# Reworking a minibinder against an Rrf2 family regulator

The target is an Rrf2 family transcriptional regulator from unclassified Elusimicrobiota.

Target sequence: MKITALQEYGMRCLLQLAEREGTKPIQIRTIAEKEGLSADYVGKILMRLRRYGFVKSVRGLNGGYVLSRIPEKISVGEALMSLSEKPVQLKHLKRDLCAQFPGNLKECVHLRACNVRKIWSIIILQVYGNLNRIPLSTLLGDETLVQSNLSEIFSSGNPAAAAPVPAAPPSRGALS

Starting binder: GKEYVLFIEIEGQRFPLEVDEDDEVDEDELFDFLYMVAFVAVNIDNGGKPLSKEQLERAKELAKEELEKMLKEIEAIR

The two are predicted to dock like this:
Amino acid sequence: MKITALQEYGMRCLLQLAEREGTKPIQIRTIAEKEGLSADYVGKILMRLRRYGFVKSVRGLNGGYVLSRIPEKISVGEALMSLSEKPVQLKHLKRDLCAQFPGNLKECVHLRACNVRKIWSIIILQVYGNLNRIPLSTLLGDETLVQSNLSEIFSSGNPAAAAPVPAAPPSRGALS
Amino acid sequence: GKEYVLFIEIEGQRFPLEVDEDDEVDEDELFDFLYMVAFVAVNIDNGGKPLSKEQLERAKELAKEELEKMLKEIEAIR
Repeated sequence: MKITALQEYGMRCLLQLAEREGTKPIQIRTIAEKEGLSADYVGKILMRLRRYGFVKSVRGLNGGYVLSRIPEKISVGEALMSLSEKPVQLKHLKRDLCAQFPGNLKECVHLRACNVRKIWSIIILQVYGNLNRIPLSTLLGDETLVQSNLSEIFSSGNPAAAAPVPAAPPSRGALS
Repeated sequence: GKEYVLFIEIEGQRFPLEVDEDDEVDEDELFDFLYMVAFVAVNIDNGGKPLSKEQLERAKELAKEELEKMLKEIEAIR
């Protein structure tokens, strides 16, 4: 599994939004300056985050972007999965993991039934499933506090000991 | 057609799923994926230990519940 530029910079943009005092909107230019990224690239990241229901735009003179949920209700796993360059698609549920392997001459000969795909699916889902235990708010603060919070989430051996991330309402294209 | 993002929500786990308004729904494939999500969620809650028969049945029930929810959401975007 490889962390992509979209996942890296997308998480940094989310954290900028999460660190805002109150719910004051932040402009693309401000995020770009703070993260050392181009404004065009931050704009593309925010459009993807908006499509996936993590941010919303606020129009007007004091406008910009805000989180659509408080950081305690956004999980790291859902954010990283949403920032994946190969999203899970309804029409390709059996193919999506296999499509990243370029060695096949054409379509995979096991497309209809593949036991190896089950192993990869479980691995991928286990990684993101464990990251879903980490609220975005856990990544706020100084490095020592972040390390302590992460250690607590993973040190118990019981995922229920971590604060669960509550479900958000379904995100439809109507929010775009 | 137009693309939407829906979220699979099982046992506090939230996973995005891209849906095109023109997609045909293969309910068996969707259930199989939701069952894998539910299985993993129950396994994580169980500390990674092997699941009992009761826990496997619970994962199936969670997947069935989420399937019904997802089918309604998919129909609503059409």

All structures and binding effects here came from a prediction model, not from laboratory tests.

## Glu3 to Thr, Met36 to Leu, Ile44 to Leu

On the binder's first strand, Glu3 formed a salt bridge with the target's Arg51. On its first helix, Met36 lay against target Ser121, and Ile44 against Gly129 and Asn130.

The variant's predicted interaction was about as strong as that of the starting design, which remained the running best. Leu44 preserved the old contacts, while Thr3 and Leu36 only grazed the target. A new salt bridge from binder Asp20 to target Lys91 may have offset the lost one.

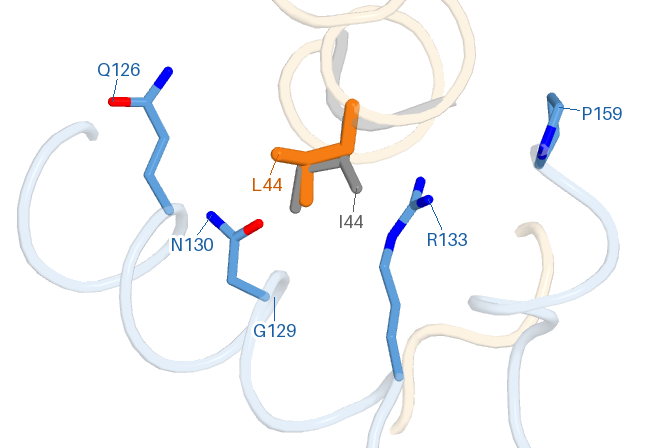
Ile44 to Leu near target Gly129 and Asn130, with the old side chain gray, the new one orange and target residues blue. These views use one predicted model apiece and draw its polar contacts as dashes; the description keeps to bonds found in a majority of the models.

## Tyr4 to Gln, Glu9 to Lys, Leu17 to Gln

The binder's Tyr4 and Glu9 only brushed target Arg51 and Pro170, respectively. Leu17, on the second strand, nestled against target Val88, Gln89 and Leu90.

Judged against the running best, the predicted hold was far looser, and the model could not place the binder reliably. A polar glutamine facing that greasy loop is a plausible cause, though it was not tested alone.

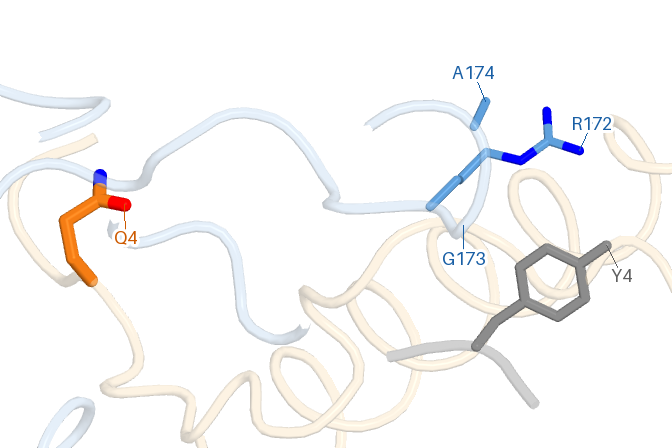
Tyr4 to Gln, overlaid on the earlier pose, near target Arg172, Gly173 and Ala174.

## Phe7 to Trp, Leu30 to Tyr, Met36 to Asn

The binder's Phe7 rested on target Tyr52. Along the first helix, Leu30 touched target Leu90 and Leu93, and Met36 touched Ser121.

The model found these replacements favorable, and the variant became the running best. Trp7 spread across target Tyr52, Phe54 and Glu78, and Tyr30 kept both leucines. Asn36 met target Ile122 and hydrogen-bonded to Lys118. The broader ring and the polar partner for lysine could both have helped.

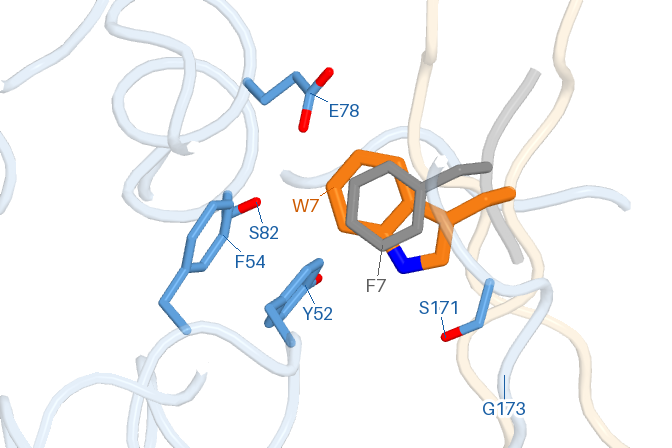
Phe7 to Trp beside target Tyr52, Phe54 and Glu78.

## Glu24 to Asp, Glu29 to Ala, Lys60 to Tyr

Neither the binder's loop residue Glu24 nor its second-helix Lys60 made lasting contact with the target. Glu29, on the first helix, touched target Leu93 and Lys94 and hydrogen-bonded to the latter's backbone.

Per the model, binding moved upward, and all three replacements were carried forward. Ala29 kept only a contact with target Lys94, Asp24 skimmed that lysine, and Tyr60 stayed clear. These contacts hardly explain the gain, but changes elsewhere might: binder Asp26 reached target Lys94, Phe33 reached Leu125, and Asn36 hydrogen-bonded to Ser121.

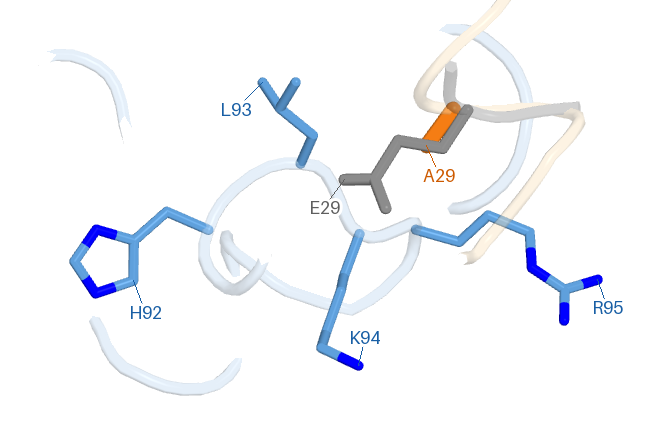
Glu29 to Ala beside target Leu93 and Lys94.

## Gln13 to Arg, Phe15 to Met, Leu17 to Ile

On the binder's second strand, Gln13 hydrogen-bonded to target Asn132 and the Gly129 backbone. Phe15 covered target Met81 and Leu125, and Leu17 lay along Val88 to Leu90.

The predicted interaction lost strength against the running best. The binder shifted position, and although Met15 and Ile17 kept their partners, Arg13 made only glancing contact. Losing the glutamine's hydrogen bonds may have mattered most.

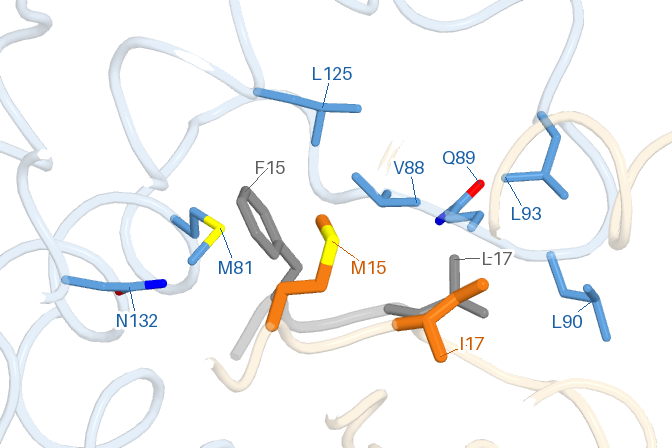
Leu17 to Ile and Phe15 to Met near target Met81, Val88, Leu90 and Leu125.

## Asp24 to Ser

The binder's Asp24 sat in a loop, just within reach of target Lys94.

The modelled hold was neither firmer nor looser, so the running best stood. Ser24 lightly touched target Leu90 and Lys94, suggesting that this edge position did not need a charge.

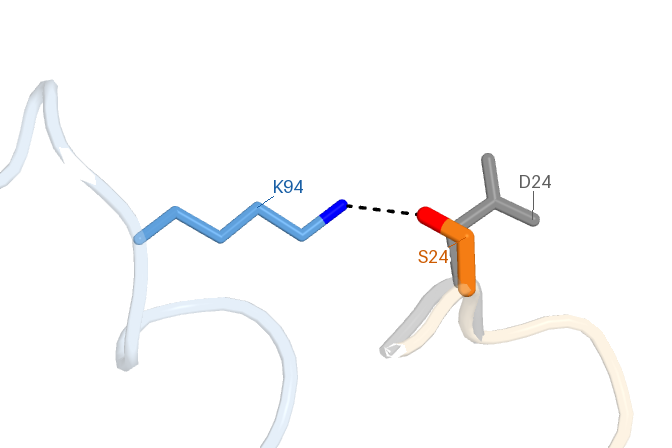
Asp24 to Ser near target Lys94.

## Tyr30 to Ser, Asn36 to Leu, Val37 to Glu

On the binder's first helix, Tyr30 covered target Leu90 and Leu93, Asn36 hydrogen-bonded to Lys118 and Ser121, and Val37 touched Leu125.

The combination was predicted to be strongly unfavorable, and no dependable binding arrangement emerged. Leu36 had been tolerated in an earlier variant, so the likelier culprits were removing the ring at 30 and setting a charge against target Leu125.

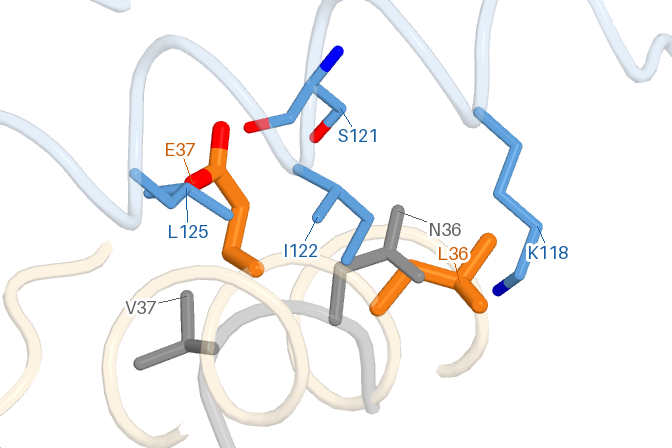
Asn36 to Leu and Val37 to Glu, overlaid on the earlier pose, near target Lys118, Ser121 and Leu125.

## Arg14 to Ser, Ile44 to Ser, Asp45 to Leu

The binder's second-strand Arg14 formed a salt bridge with target Glu78, despite the like-charged Arg69 nearby. Helical Ile44 rested on target Gly129, Asn130 and Arg133, while Asp45 grazed Pro159.

Per the model, binding moved downward. Ser14 hydrogen-bonded to target Glu78, Ser44 merely brushed Gln126, and Leu45 lost touch. The small serines probably could not replace the charge pairing at 14 or the bulk at 44.

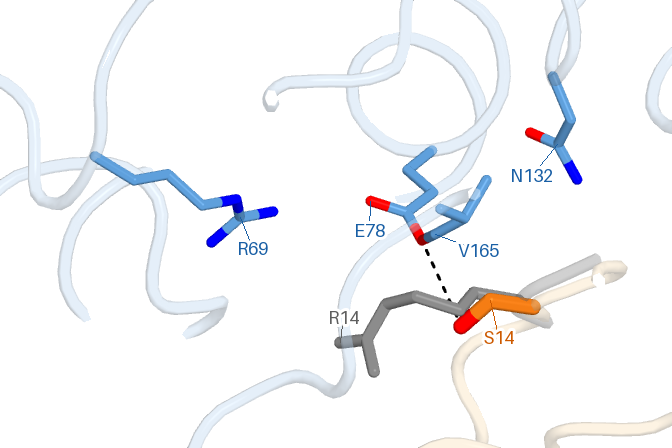
Arg14 to Ser near target Arg69, Glu78 and Asn132.

## Arg14 to Lys, Pro16 to Ile, Asp24 to Pro

Besides pairing with target Glu78, the binder's Arg14 made a backbone hydrogen bond to Asn132. Pro16 sat against target Tyr52 and Met81, and Asp24 skimmed Lys94.

The predicted interaction was much weaker than that of the running best. Lys14 kept the salt bridge but not the backbone bond, Ile16 added target Ser82, and Pro24 made no lasting contact. The binder moved, pulling its Trp7 off target Tyr52 and its Leu17 off Gln89 and Leu90. Moving a proline may have disturbed the backbone geometry.

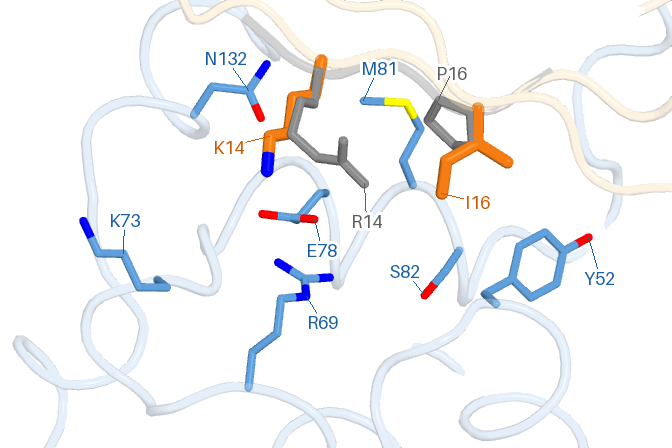
Arg14 to Lys and Pro16 to Ile near target Tyr52, Glu78 and Met81.

## Val40 to Gln

The binder's Val40, on the first helix, fitted against target Ile122, Leu125 and Gln126.

The predicted hold was looser than the running best's. Gln40 lost target Ile122, and binder Asn36 lost its hydrogen bond to target Ser121. This lone replacement suggests that a compact hydrophobic side chain suited the spot better than a long polar one.

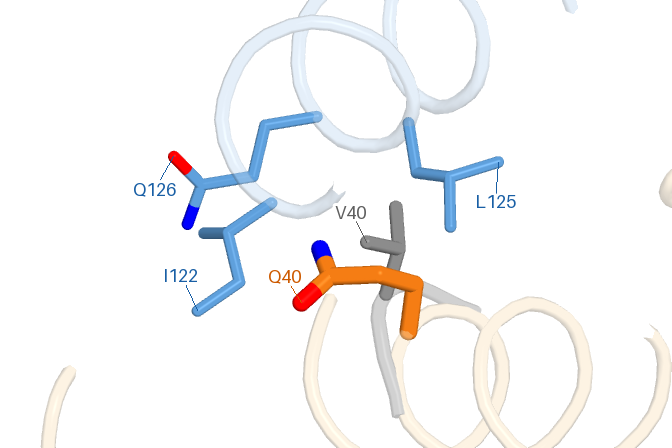
Val40 to Gln facing target Ile122, Leu125 and Gln126.

## Arg14 to Phe, Phe15 to Ile, Val37 to Thr

The binder's Arg14 paired with target Glu78, while its Phe15 and Val37 converged on target Leu125 from strand and helix.

The model rated the set highly unfavorable. Phe14 left Glu78 for the target's tail at Pro166 to Ala168. Ile15 traded target Leu125 for Val88, and Thr37 scarcely reached Leu125. Uncovering that leucine probably compounded the loss of the salt bridge.

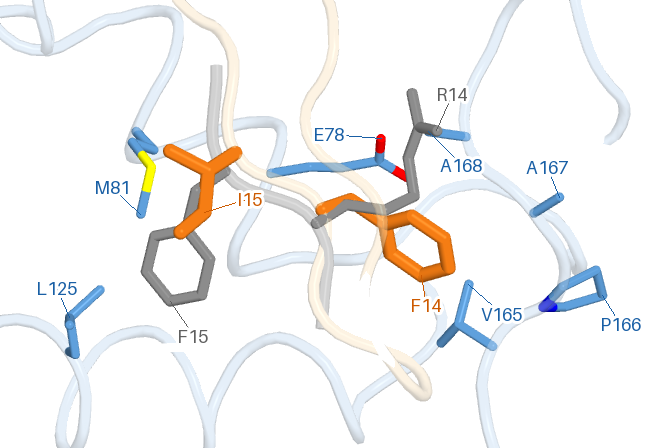
Arg14 to Phe and Phe15 to Ile with target Glu78, Met81, Leu125 and Pro166 to Ala168.

## Glu3 to Asp, Asp28 to Gly, Asp45 to Gly

The binder's Glu3 formed a salt bridge with target Arg51. On the first helix, Asp28 had no regular partner and Asp45 brushed target Pro159.

Predicted binding moved downward. The shorter Asp3 lost the salt bridge, while the glycines changed little in contact. Since an earlier variant had lost that bridge without apparent cost, glycine's tendency to destabilize helices may have contributed.

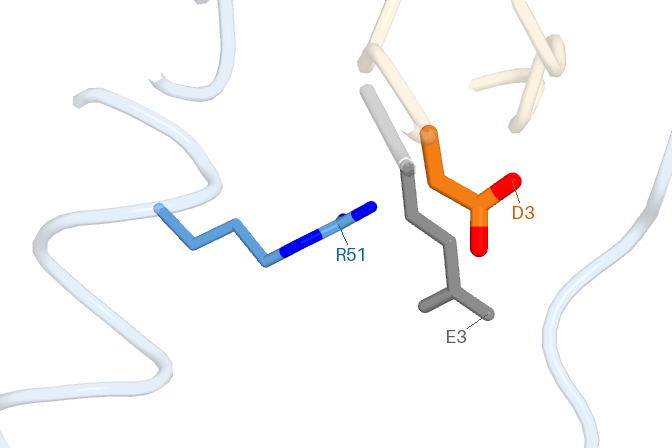
Glu3 to Asp beside target Arg51.

## Phe33 to Tyr

The binder's Phe33, midway along the first helix, lay among target Val88, Leu93 and Leu125.

The predicted interaction gained strength, making this variant the running best. Tyr33 kept the same partners, and binder Arg14 settled against target Glu78. The gain belonged to this one replacement, but the contacts did not explain it, as no hydrogen bond appeared for the added hydroxyl.

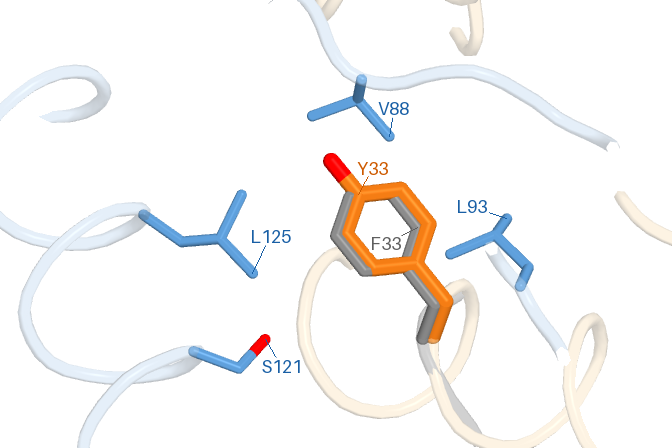
Phe33 to Tyr among target Val88, Leu93, Ser121 and Leu125.

## Arg14 to Glu, Tyr30 to Phe, Ile44 to Lys

The binder's Arg14 was paired with target Glu78, Tyr30 covered Leu90 and Leu93, and Ile44 touched Gly129, Asn130 and Arg133.

Judged against the running best, the modelled hold was far looser. Phe30 kept its contacts, but Glu14 put a negative charge beside target Glu78, and Lys44 disengaged. Repulsion probably played a part, both at 14 and between Lys44 and target Arg133.

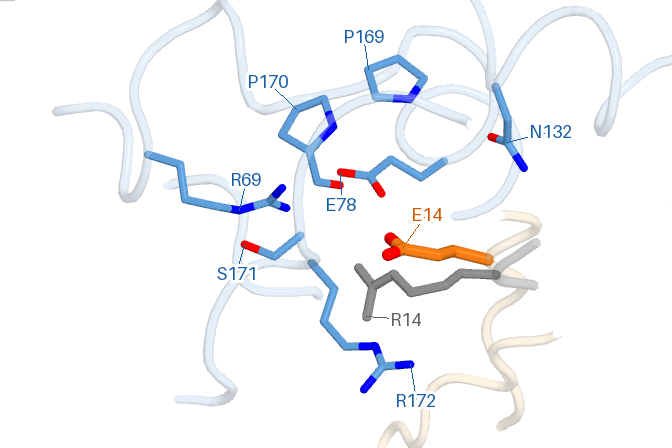
Arg14 to Glu near target Arg69, Glu78 and Asn132.

## Phe15 to Leu, Val40 to Leu, Asp45 to Arg

The binder's Phe15 spanned target Met81 and Leu125, Val40 met Ile122, Leu125 and Gln126, and Asp45 grazed Gly157.

These replacements were computed to be very unfavorable. Leu15 no longer reached target Leu125, Leu40 exchanged Ile122 for Gly129, and Arg45 found no partner. Binder Asn36 also lost its hydrogen bonds to target Lys118 and Ser121, perhaps because the larger Leu40 nudged the helix.

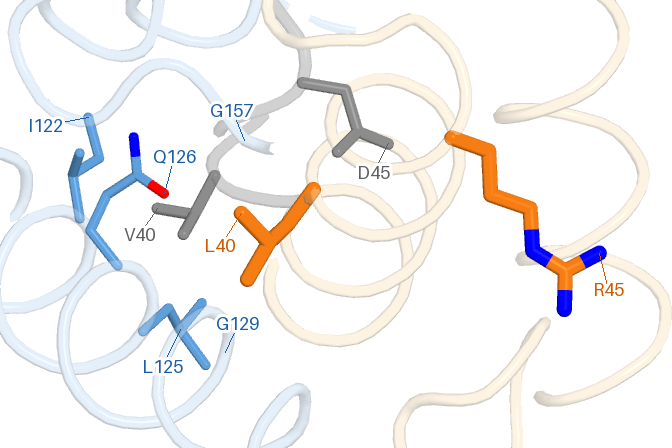
Val40 to Leu and Asp45 to Arg with target Ile122, Leu125, Gln126, Gly129 and Gly157.

## Glu18 to Thr, Tyr30 to Met, Tyr33 to Leu

The binder's second-strand Glu18 formed a salt bridge with target Arg51, a hydrogen bond with Tyr52, and backbone hydrogen bonds with Val88 and Leu90. Binder Tyr30 and Tyr33 together covered target Val88, Leu90, Leu93 and Leu125.

Per the model, binding moved sharply downward. Thr18 kept the backbone bonds but lost target Arg51 and Tyr52. Met30 retained only target Leu90, and Leu33 made faint contact. Backbone pairing apparently could not make up for the missing acid and rings.

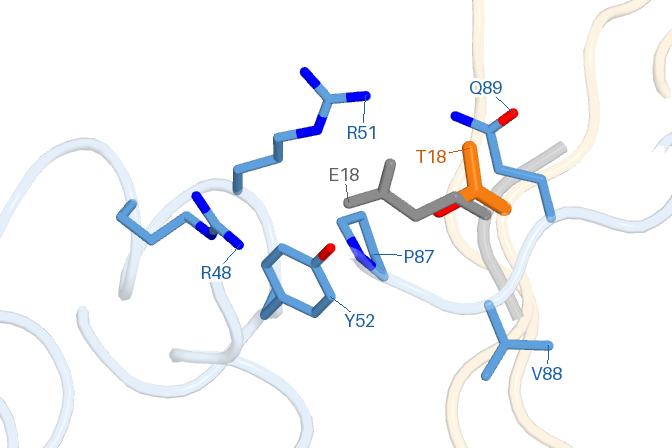
Glu18 to Thr near target Arg51, Tyr52, Val88 and Gln89.

## Pro16 to Lys, Phe39 to Lys, Asn43 to Gln

The binder's Pro16 rested on target Tyr52 and Met81. On the first helix, Phe39 touched target Ile122 and Asn43 hydrogen-bonded to Gln126.

The predicted interaction lost a great deal of strength, and the model gave no trustworthy placement. Charged lysines at two hydrophobic contacts were the likely problem.

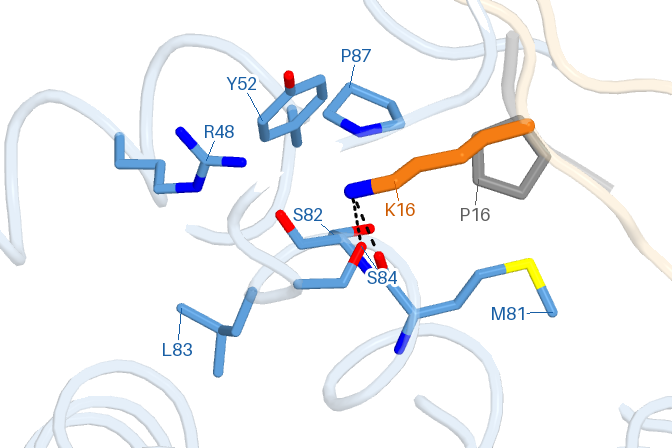
Pro16 to Lys, overlaid on the earlier pose, near target Arg48, Tyr52 and Met81.

## What this target wants from a binder

The best design overall was the Phe33 to Tyr variant, which also carried Trp7, Asp24, Ala29, Tyr30, Asn36 and Tyr60. It had a confidently modelled interface and was predicted to bind far better than the starting design.

Final binder: GKEYVLWIEIEGQRFPLEVDEDDDVDEDAYFDYLYNVAFVAVNIDNGGKPLSKEQLERAYELAKEELEKMLKEIEAIR

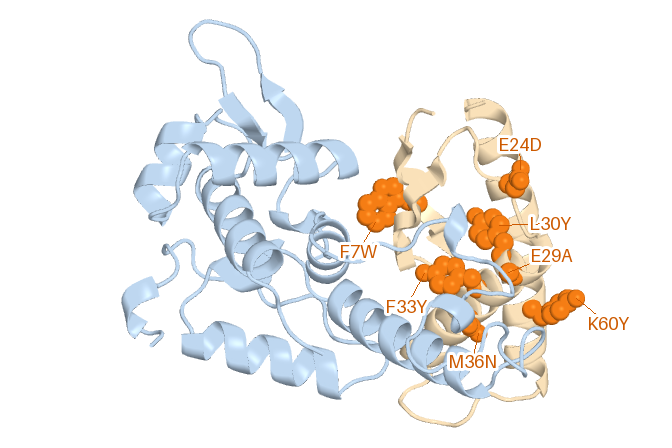
The final complex, with the target pale blue, the binder pale orange and side chains that differ from the start as orange spheres.

On the binder's strands, the predictions favored a large aromatic at 7 over target Tyr52 and Phe54, with Phe15, Pro16 and Leu17 covering the hydrophobic surface around target Met81, Val88 and Leu90. The preferred polar partners were Gln13 for target Asn132, Arg14 for Glu78, and Glu18 for Arg51 and Tyr52.

On the first helix, they favored aromatics at 30 and 33, compact valines at 37 and 40 against target Leu125, and hydrophobic side chains at 39 and 44. Asn36 supplied hydrogen bonds to target Lys118 and Ser121.

They disfavored charged or polar side chains at the hydrophobic contacts, an acid facing target Glu78, smaller side chains at 15, 30 and 33, and glycines in the helix. Most of these preferences were inferred from grouped replacements. Only the benefit of Tyr33, the cost of Gln40 and the tolerance of Ser24 were each predicted in isolation.